Predicted interface changes in a minibinder against ubiquinol-cytochrome C reductase

The target was ubiquinol-cytochrome C reductase from Klebsiella, in a sequence that may be one domain of it.

Target sequence: MSLYNDLVRCEFGKGATVDELGGIQNRMDGAVSDLLLGISAIGSLMFWATDNDNYTEETAKGDMRKIGAMLGTVGEVVLALNDTAANAGMCRFDCGKGSKMRAGK

Starting minibinder, the first reference: SDEKDKKFIKKLREILGEAVKNYEKFVEKHGDEEEKKEFKEEVEEAQEALDKEKDKPKATQIVLTAIQKILQFALSIVEKILSN

Predicted starting complex, target first:
């Protein structure tokens, strides 16, 4: 079994409202954004850290190994969050089909 | 909604652009000519794919894949530097 499979949500409860499903989408999208921005920032830190004589080779090797492991884990998390948001959106669309004409008017 | 999706995809384009800027500095400083060329090609391919993409879940996957490749590329350069 994978971390992705343990995290992804395919069901949201029969009574989930459009607002509740929208909240799920927003929180998942926010988390995806935050994680991707964090990885982006690591590039800036790597650039500056490698200019610093006090950033020893031994410390750098350890940090890079940990960052590489984190990248694998964060990748599975982002995919699960992304698919959970998509699944909530599909559920919201099905709910919206039943009330779409009333809500849109 | 379509509007929320368009806003998020725009945010994803900004995130990818920032990642490219941050990692480009590192690759330009430490990469050899082949590594610099490969980095540019990967970035161009990802940015072109993202510019055409209108499906939010797919746009997220494009950015994730691109950022993973970029970081892995940078880590391989660091490992090479530290081995010498």

Structures and outcomes alike were computed, not measured: a model scored each predicted interface, and the changes in binding come from those scores.

1. The first mutation was F8K, in helix 1 of the binder, and the design was about as good a predicted binder as the reference. Phe8 had packed against the target's Asp29. Lys8 still packed there and added a salt bridge, as its positive charge suits an aspartate. Elsewhere, the binder's Phe26 gained packing on the target's Phe47 and Lys56 gained a hydrogen bond to Asn82, but Lys11 lost its hydrogen bond to Ser33. The gains and the loss may roughly have cancelled. The starting sequence stayed as the reference.

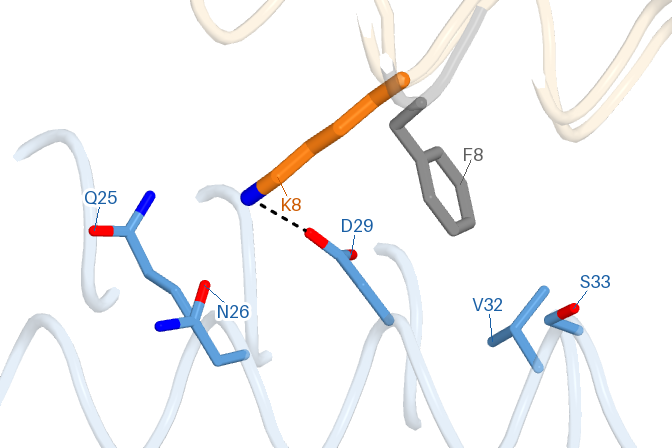
Close-up of F8K, with the old side chain in gray, the new one in orange, and target residues Gln25, Asn26, Asp29, Val32 and Ser33 in blue. The close-ups each come from a single predicted structure, whose polar contacts are dashed; the text goes by what most predictions agree on, which may be fewer bonds.

2. I15R, also in helix 1, made a far poorer predicted binder. Ile15 had packed on the target's Ser33, Leu36 and Leu37, a largely greasy patch. Arg15 formed a hydrogen bond to Ser33 and kept packing on Leu37, but it lost Leu36, and the binder's Lys11 again lost its hydrogen bond to Ser33. A likely reason is that a charged side chain is poorly suited to a place lined by leucines, and one new polar contact did not make up for that. The reference was unchanged.

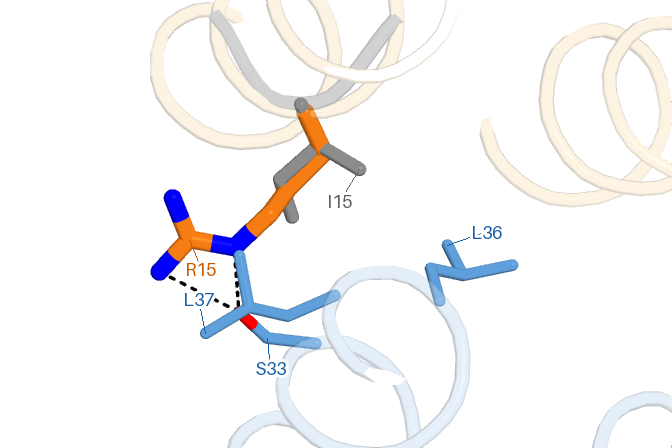
Close-up of I15R, showing target residues Ser33, Leu36 and Leu37.

3. With K25Q, the design came out level with the reference as a predicted binder. Lys25, in helix 1, had packed on the target's Phe47, and Gln25 did the same. The mutation removed a positive charge, but Lys25 had made no salt bridge with the target, which may be why the charge was not missed. Lys25 remained in the reference.

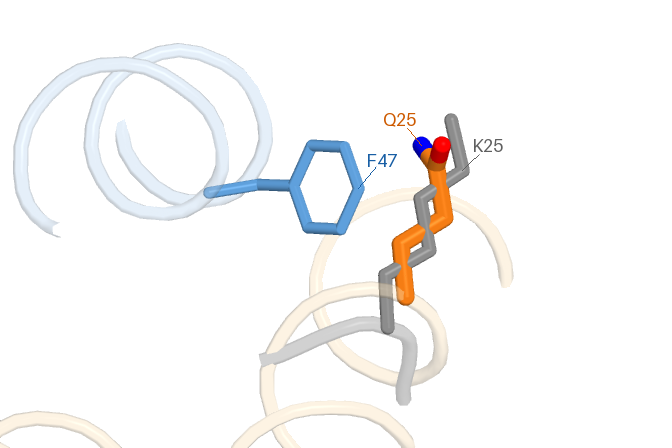
Close-up of K25Q, showing target residue Phe47.

4. L82F, near the end of helix 3, was a better predicted binder than the reference. Leu82 had packed on the target's Glu57, Ala60 and Lys61. Phe82 kept the first two and lost Lys61, while the binder's Phe26, in helix 1, gained packing on the target's Phe47. The count of contacts at position 82 does not explain the gain; the larger, aromatic side chain may simply have filled this edge of the interface better. Phe82 was carried forward in the new reference.

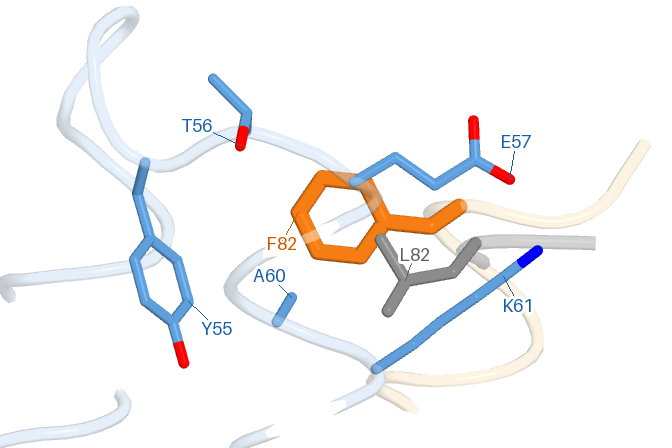
Close-up of L82F, showing target residues Tyr55, Thr56, Glu57, Ala60 and Lys61.

5. Next came I67L, in the middle of helix 3, and it left predicted binding about where it was. Ile67 had packed on the target's Leu36 and Ile39, and Leu67 packed on the same pair. The two side chains are similar in size and equally greasy, so the swap probably changed little that this hydrophobic patch could register. The reference kept Ile67.

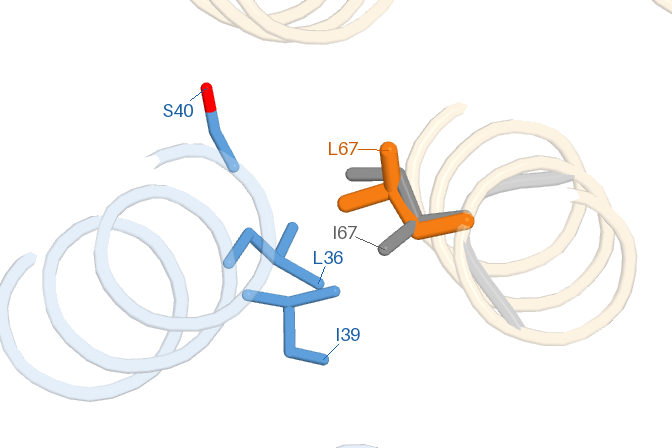
Close-up of I67L, showing target residues Leu36, Ile39 and Ser40.

6. L71V, one helical turn further along helix 3, was also a predicted binder on a par with the reference. The binder's Leu71 had packed on the target's Ile39, Ile67 and Leu71; the shorter Val71 reached only the target's Leu71. Two other contacts went as well: the binder's Phe26 with Phe47, and its Leu64 with Leu36. That so much lost packing cost nothing is not explained by the contacts, though it hints that the larger side chain was not essential here. Leu71 stayed in the reference.

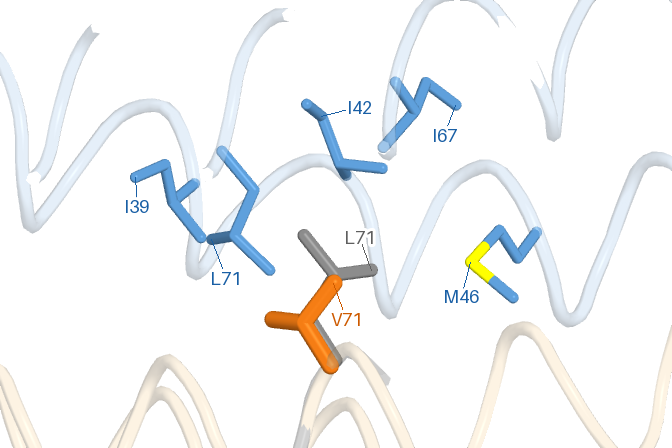
Close-up of L71V, showing target residues Ile39, Ile42, Met46, Ile67 and Leu71.

7. L12D, in helix 1, gave a poorer predicted binder. Leu12 had made only marginal contact with the target's Leu36, and Asp12 made no lasting contact at all. The larger changes lay elsewhere: the binder's Lys56 lost its salt bridge with Asp29 and Thr60 lost its hydrogen bond to Asn82, while Asn22 gained packing on Ser40. A negative charge beside a leucine is a poor match, and that may have contributed, but the contacts do not show how the mutation led to the losses in helix 3. The reference was kept.

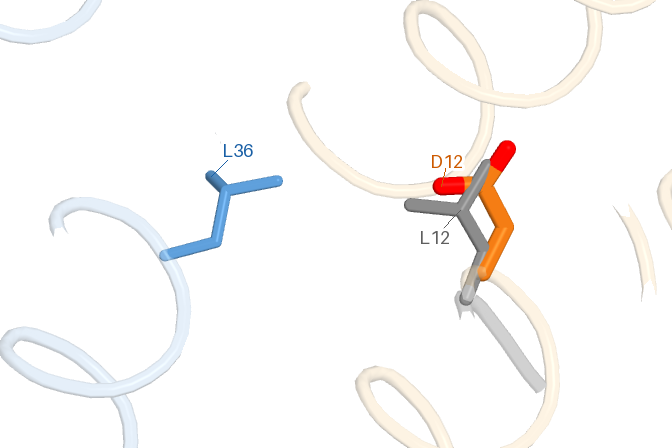
Close-up of L12D, showing target residue Leu36.

8. Y23D, again in helix 1, was a far poorer predicted binder than the reference. The side chain of Tyr23 had made hydrogen bonds to the backbone of the target's Ile39 and Gly43, and had packed on Ser40 and Gly43. Asp23 retained no more than a glancing contact with Gly43. The binder's Phe26 also lost its packing on Met46, and Lys29 its packing on Phe47. The probable reason is that aspartate is too small, and lacks the aromatic ring, to replace what tyrosine did. Tyr23 remained in place.

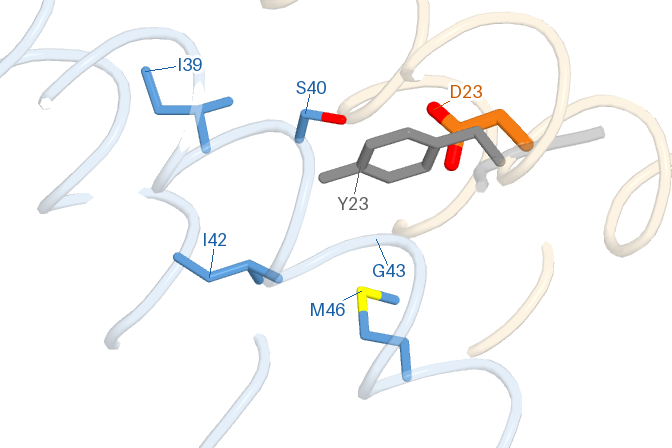
Close-up of Y23D, showing target residues Ile39, Ser40, Ile42, Gly43 and Met46.

9. K56E, at the start of the interface stretch of helix 3, also made a far poorer predicted binder. Lys56 had formed a salt bridge with the target's Asp29. Glu56 put a second negative charge close to that aspartate, so an attraction was replaced by a repulsion. No other contact changed, which makes charge the most plausible cause. The reference held on to Lys56.

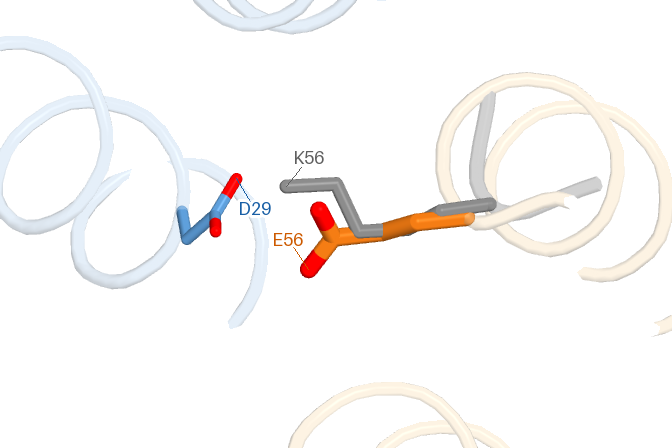
Close-up of K56E, showing target residue Asp29.

10. K25L returned to position 25 in helix 1, and the design was again an equal of the reference in predicted binding. Leu25 packed on the target's Phe47, just as Lys25 had. Like the glutamine tried earlier, it kept the single contact made here, so this spot seems tolerant of both polar and greasy side chains. Lys25 was retained.

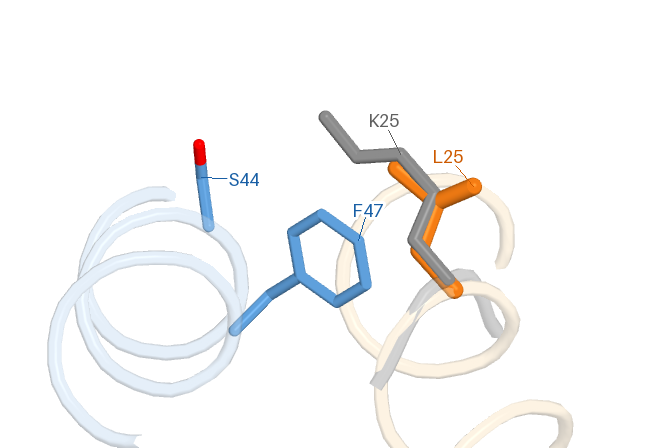
Close-up of K25L, showing target residues Ser44 and Phe47.

11. L71A, at the helix 3 position where valine had been tried, was a better predicted binder than the reference. Like Val71, Ala71 gave up the target's Ile39 and Ile67 and kept packing on the target's Leu71. What differed was the surroundings. The side chain of the binder's Gln68 now made a hydrogen bond to the backbone of the target's Leu71, in place of packing on it, and the binder's Val78 gained packing on Thr50. Neither gain had appeared with valine, so they may account for the improvement, perhaps because the smaller alanine left more room. The new reference carried both Phe82 and Ala71.

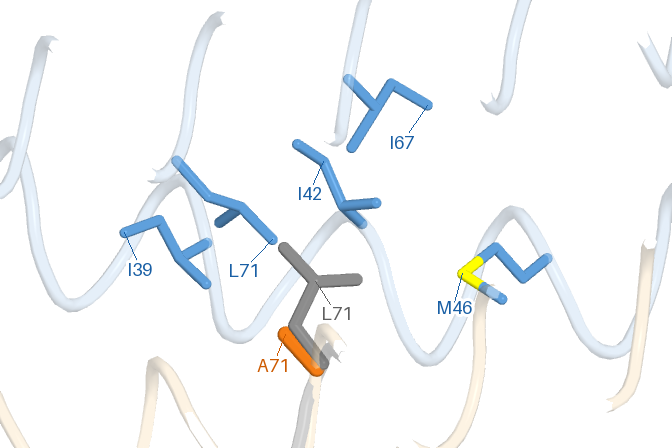
Close-up of L71A, showing target residues Ile39, Ile42, Met46, Ile67 and Leu71.

12. P57F, near the start of helix 3, was about as strong a predicted binder as the reference. The backbone of Pro57 had made a hydrogen bond to the target's Asn82, and the backbone of Phe57 kept it. The new ring also packed on Asn82, Ala85 and Ala86. This added contact brought no predicted benefit, possibly because small and polar neighbors offer a large aromatic side chain little to gain. Pro57 stayed.

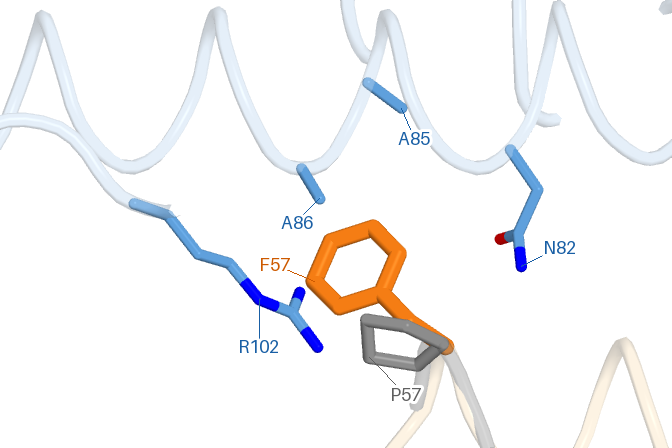
Close-up of P57F, showing target residues Asn82, Ala85, Ala86 and Arg102.

13. F8K was made again, this time on the reference with Phe82 and Ala71, and once more the result was no real change in predicted binding. Lys8 packed on the target's Asp29 and formed a salt bridge with it. The binder's Asn22 gained packing on Ser40 and Lys56 a hydrogen bond to Asn82, while Lys11 lost its hydrogen bond to Ser33. As in the first test, the new charge pairing may have been offset by the loss at Lys11. The reference kept Phe8.

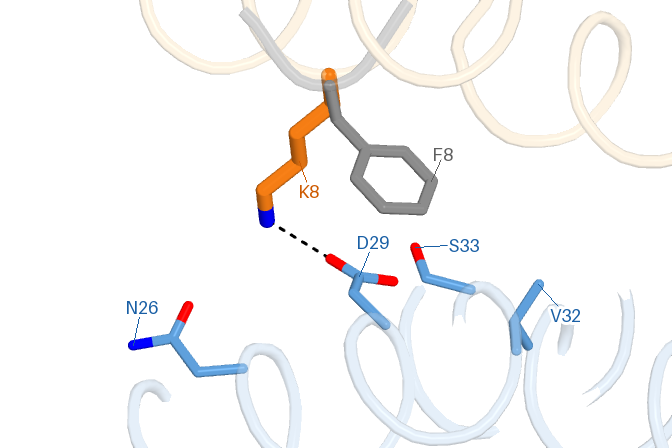
Close-up of F8K in the later reference, showing target residues Asn26, Asp29, Val32 and Ser33.

14. A74I, in helix 3, was a far poorer predicted binder. Ala74 had only grazed the target's Met46, whereas Ile74 packed on it firmly. In the same model, the binder's Phe26 lost its own packing on Met46. The bulkier side chain probably crowded a tight spot, so that a gain at one residue came at the expense of its neighbor. Ala74 was kept in the reference.

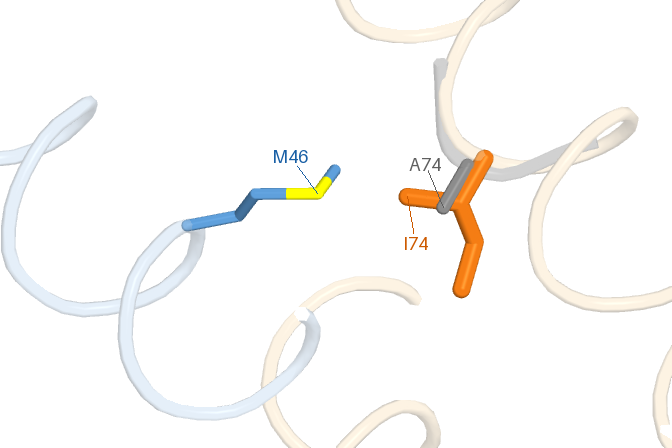
Close-up of A74I, showing target residue Met46.

15. F82M, at the helix 3 position where phenylalanine had replaced leucine, matched the reference as a predicted binder. Met82 packed on the target's Glu57 and Ala60, as Phe82 had, and also on Thr50. The extra contact made no visible difference to the ranking. Methionine is long and greasy, so an aromatic ring may not be strictly required here. Phe82 remained.

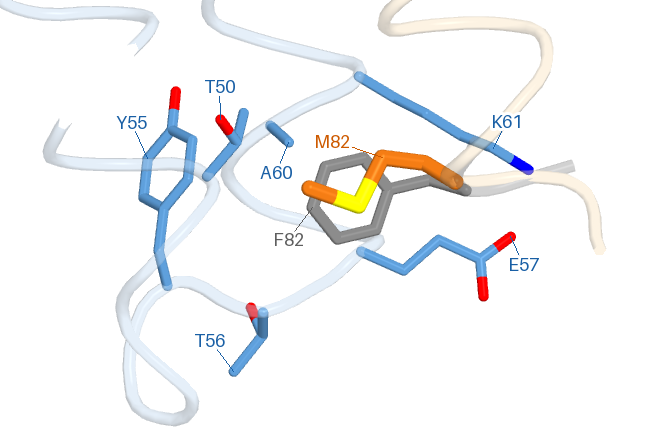
Close-up of F82M, showing target residues Thr50, Tyr55, Thr56, Glu57, Ala60 and Lys61.

16. K25M was a third replacement at position 25 in helix 1, and it too was neither a better nor a poorer predicted binder. Met25 packed on the target's Phe47, as lysine, glutamine and leucine had. All four side chains can lie against that ring, which probably explains why none stood out. The reference went on with Lys25.

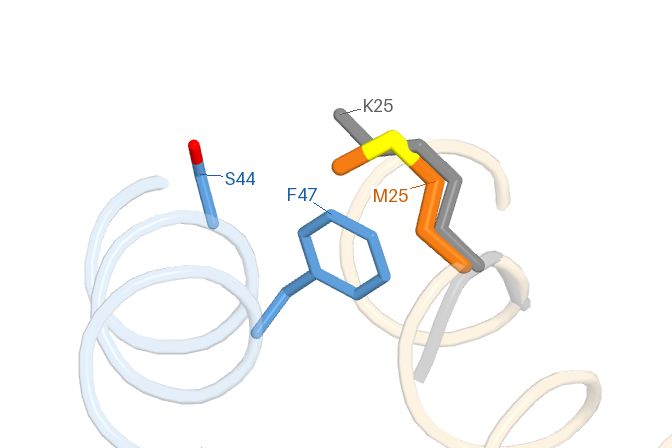
Close-up of K25M, showing target residues Ser44 and Phe47.

17. Q61M, in helix 3, was a predicted binder of about the same quality as the reference. Gln61 had made only slight contact with the target's Leu79, Asn82 and Asp83, while Met61 packed properly on Leu79, a greasy partner for a greasy side chain. Against that, the binder's Leu64 lost its packing on the same Leu79, and Val78 lost Thr50. The new contact may thus have largely replaced old ones. Gln61 stayed in the reference.

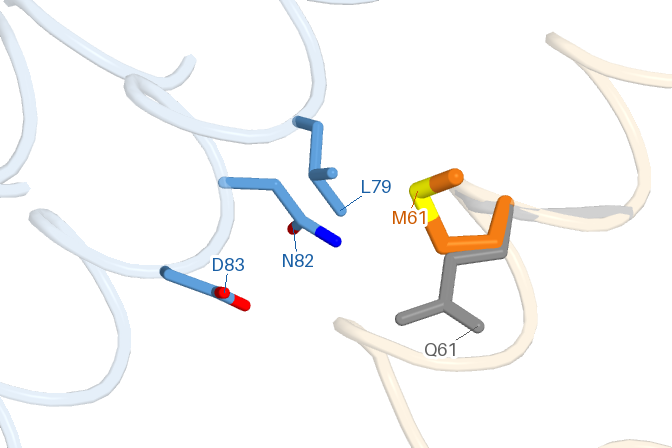
Close-up of Q61M, showing target residues Leu79, Asn82 and Asp83.

18. F82W, at the end of helix 3, was likewise level with the reference in predicted binding. Trp82 packed on the target's Glu57 and Ala60, just as Phe82 had, while the binder's Val78 lost its packing on Thr50. The still larger aromatic ring reached no additional target residue, which may be why it brought no gain. Phe82 was kept.

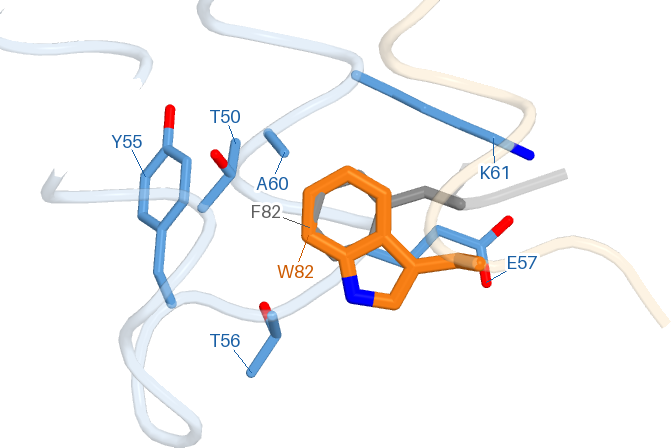
Close-up of F82W, showing target residues Thr50, Tyr55, Thr56, Glu57, Ala60 and Lys61.

The best design overall was the reference carrying L82F and L71A, and it was a far better predicted binder than the starting sequence.

Final binder sequence: SDEKDKKFIKKLREILGEAVKNYEKFVEKHGDEEEKKEFKEEVEEAQEALDKEKDKPKATQIVLTAIQKIAQFALSIVEKIFSN

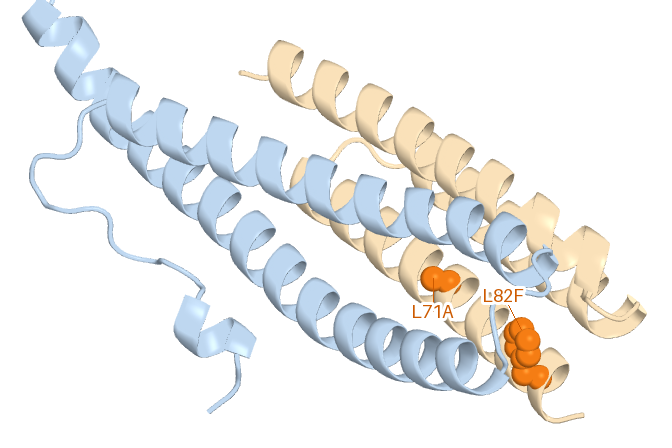
The whole final complex, with the target in pale blue, the binder in pale orange, and the side chains that differ from the start as orange spheres.

What the predictions favor for this target is a binder that lays two helices, 1 and 3, across its helical surface, with a greasy center and well-placed polar contacts around it. At position 15, facing the target's Ser33, Leu36 and Leu37, they favor a hydrophobic side chain such as isoleucine and speak strongly against arginine. At position 67, against Leu36 and Ile39, isoleucine and leucine served equally well. Position 12 barely touches the target, yet aspartate there was predicted to be harmful.

Position 23 calls for tyrosine, which combines hydrogen bonds to the target's backbone with packing on Ser40 and Gly43; aspartate could do neither. Position 56 needs a positive charge to pair with the target's Asp29, and a negative one should be avoided. A lysine at position 8 can pair with the same aspartate, but in two different references it gave no predicted advantage over phenylalanine.

Size matters along the rest of helix 3. Alanine was favored at position 71, where valine only equalled leucine, and alanine was strongly preferred to isoleucine at position 74. At position 82, phenylalanine improved on leucine, while methionine and tryptophan did about as well as phenylalanine. Positions 25, 57 and 61 tolerated every replacement tried, so they offer freedom more than binding strength.

The broader lesson is that more contact is not automatically better: added packing at positions 57, 61 and 74 brought no predicted gain, and at 74 it came with a large loss. A new side chain is best judged by what its neighbors keep as well as by what it touches itself.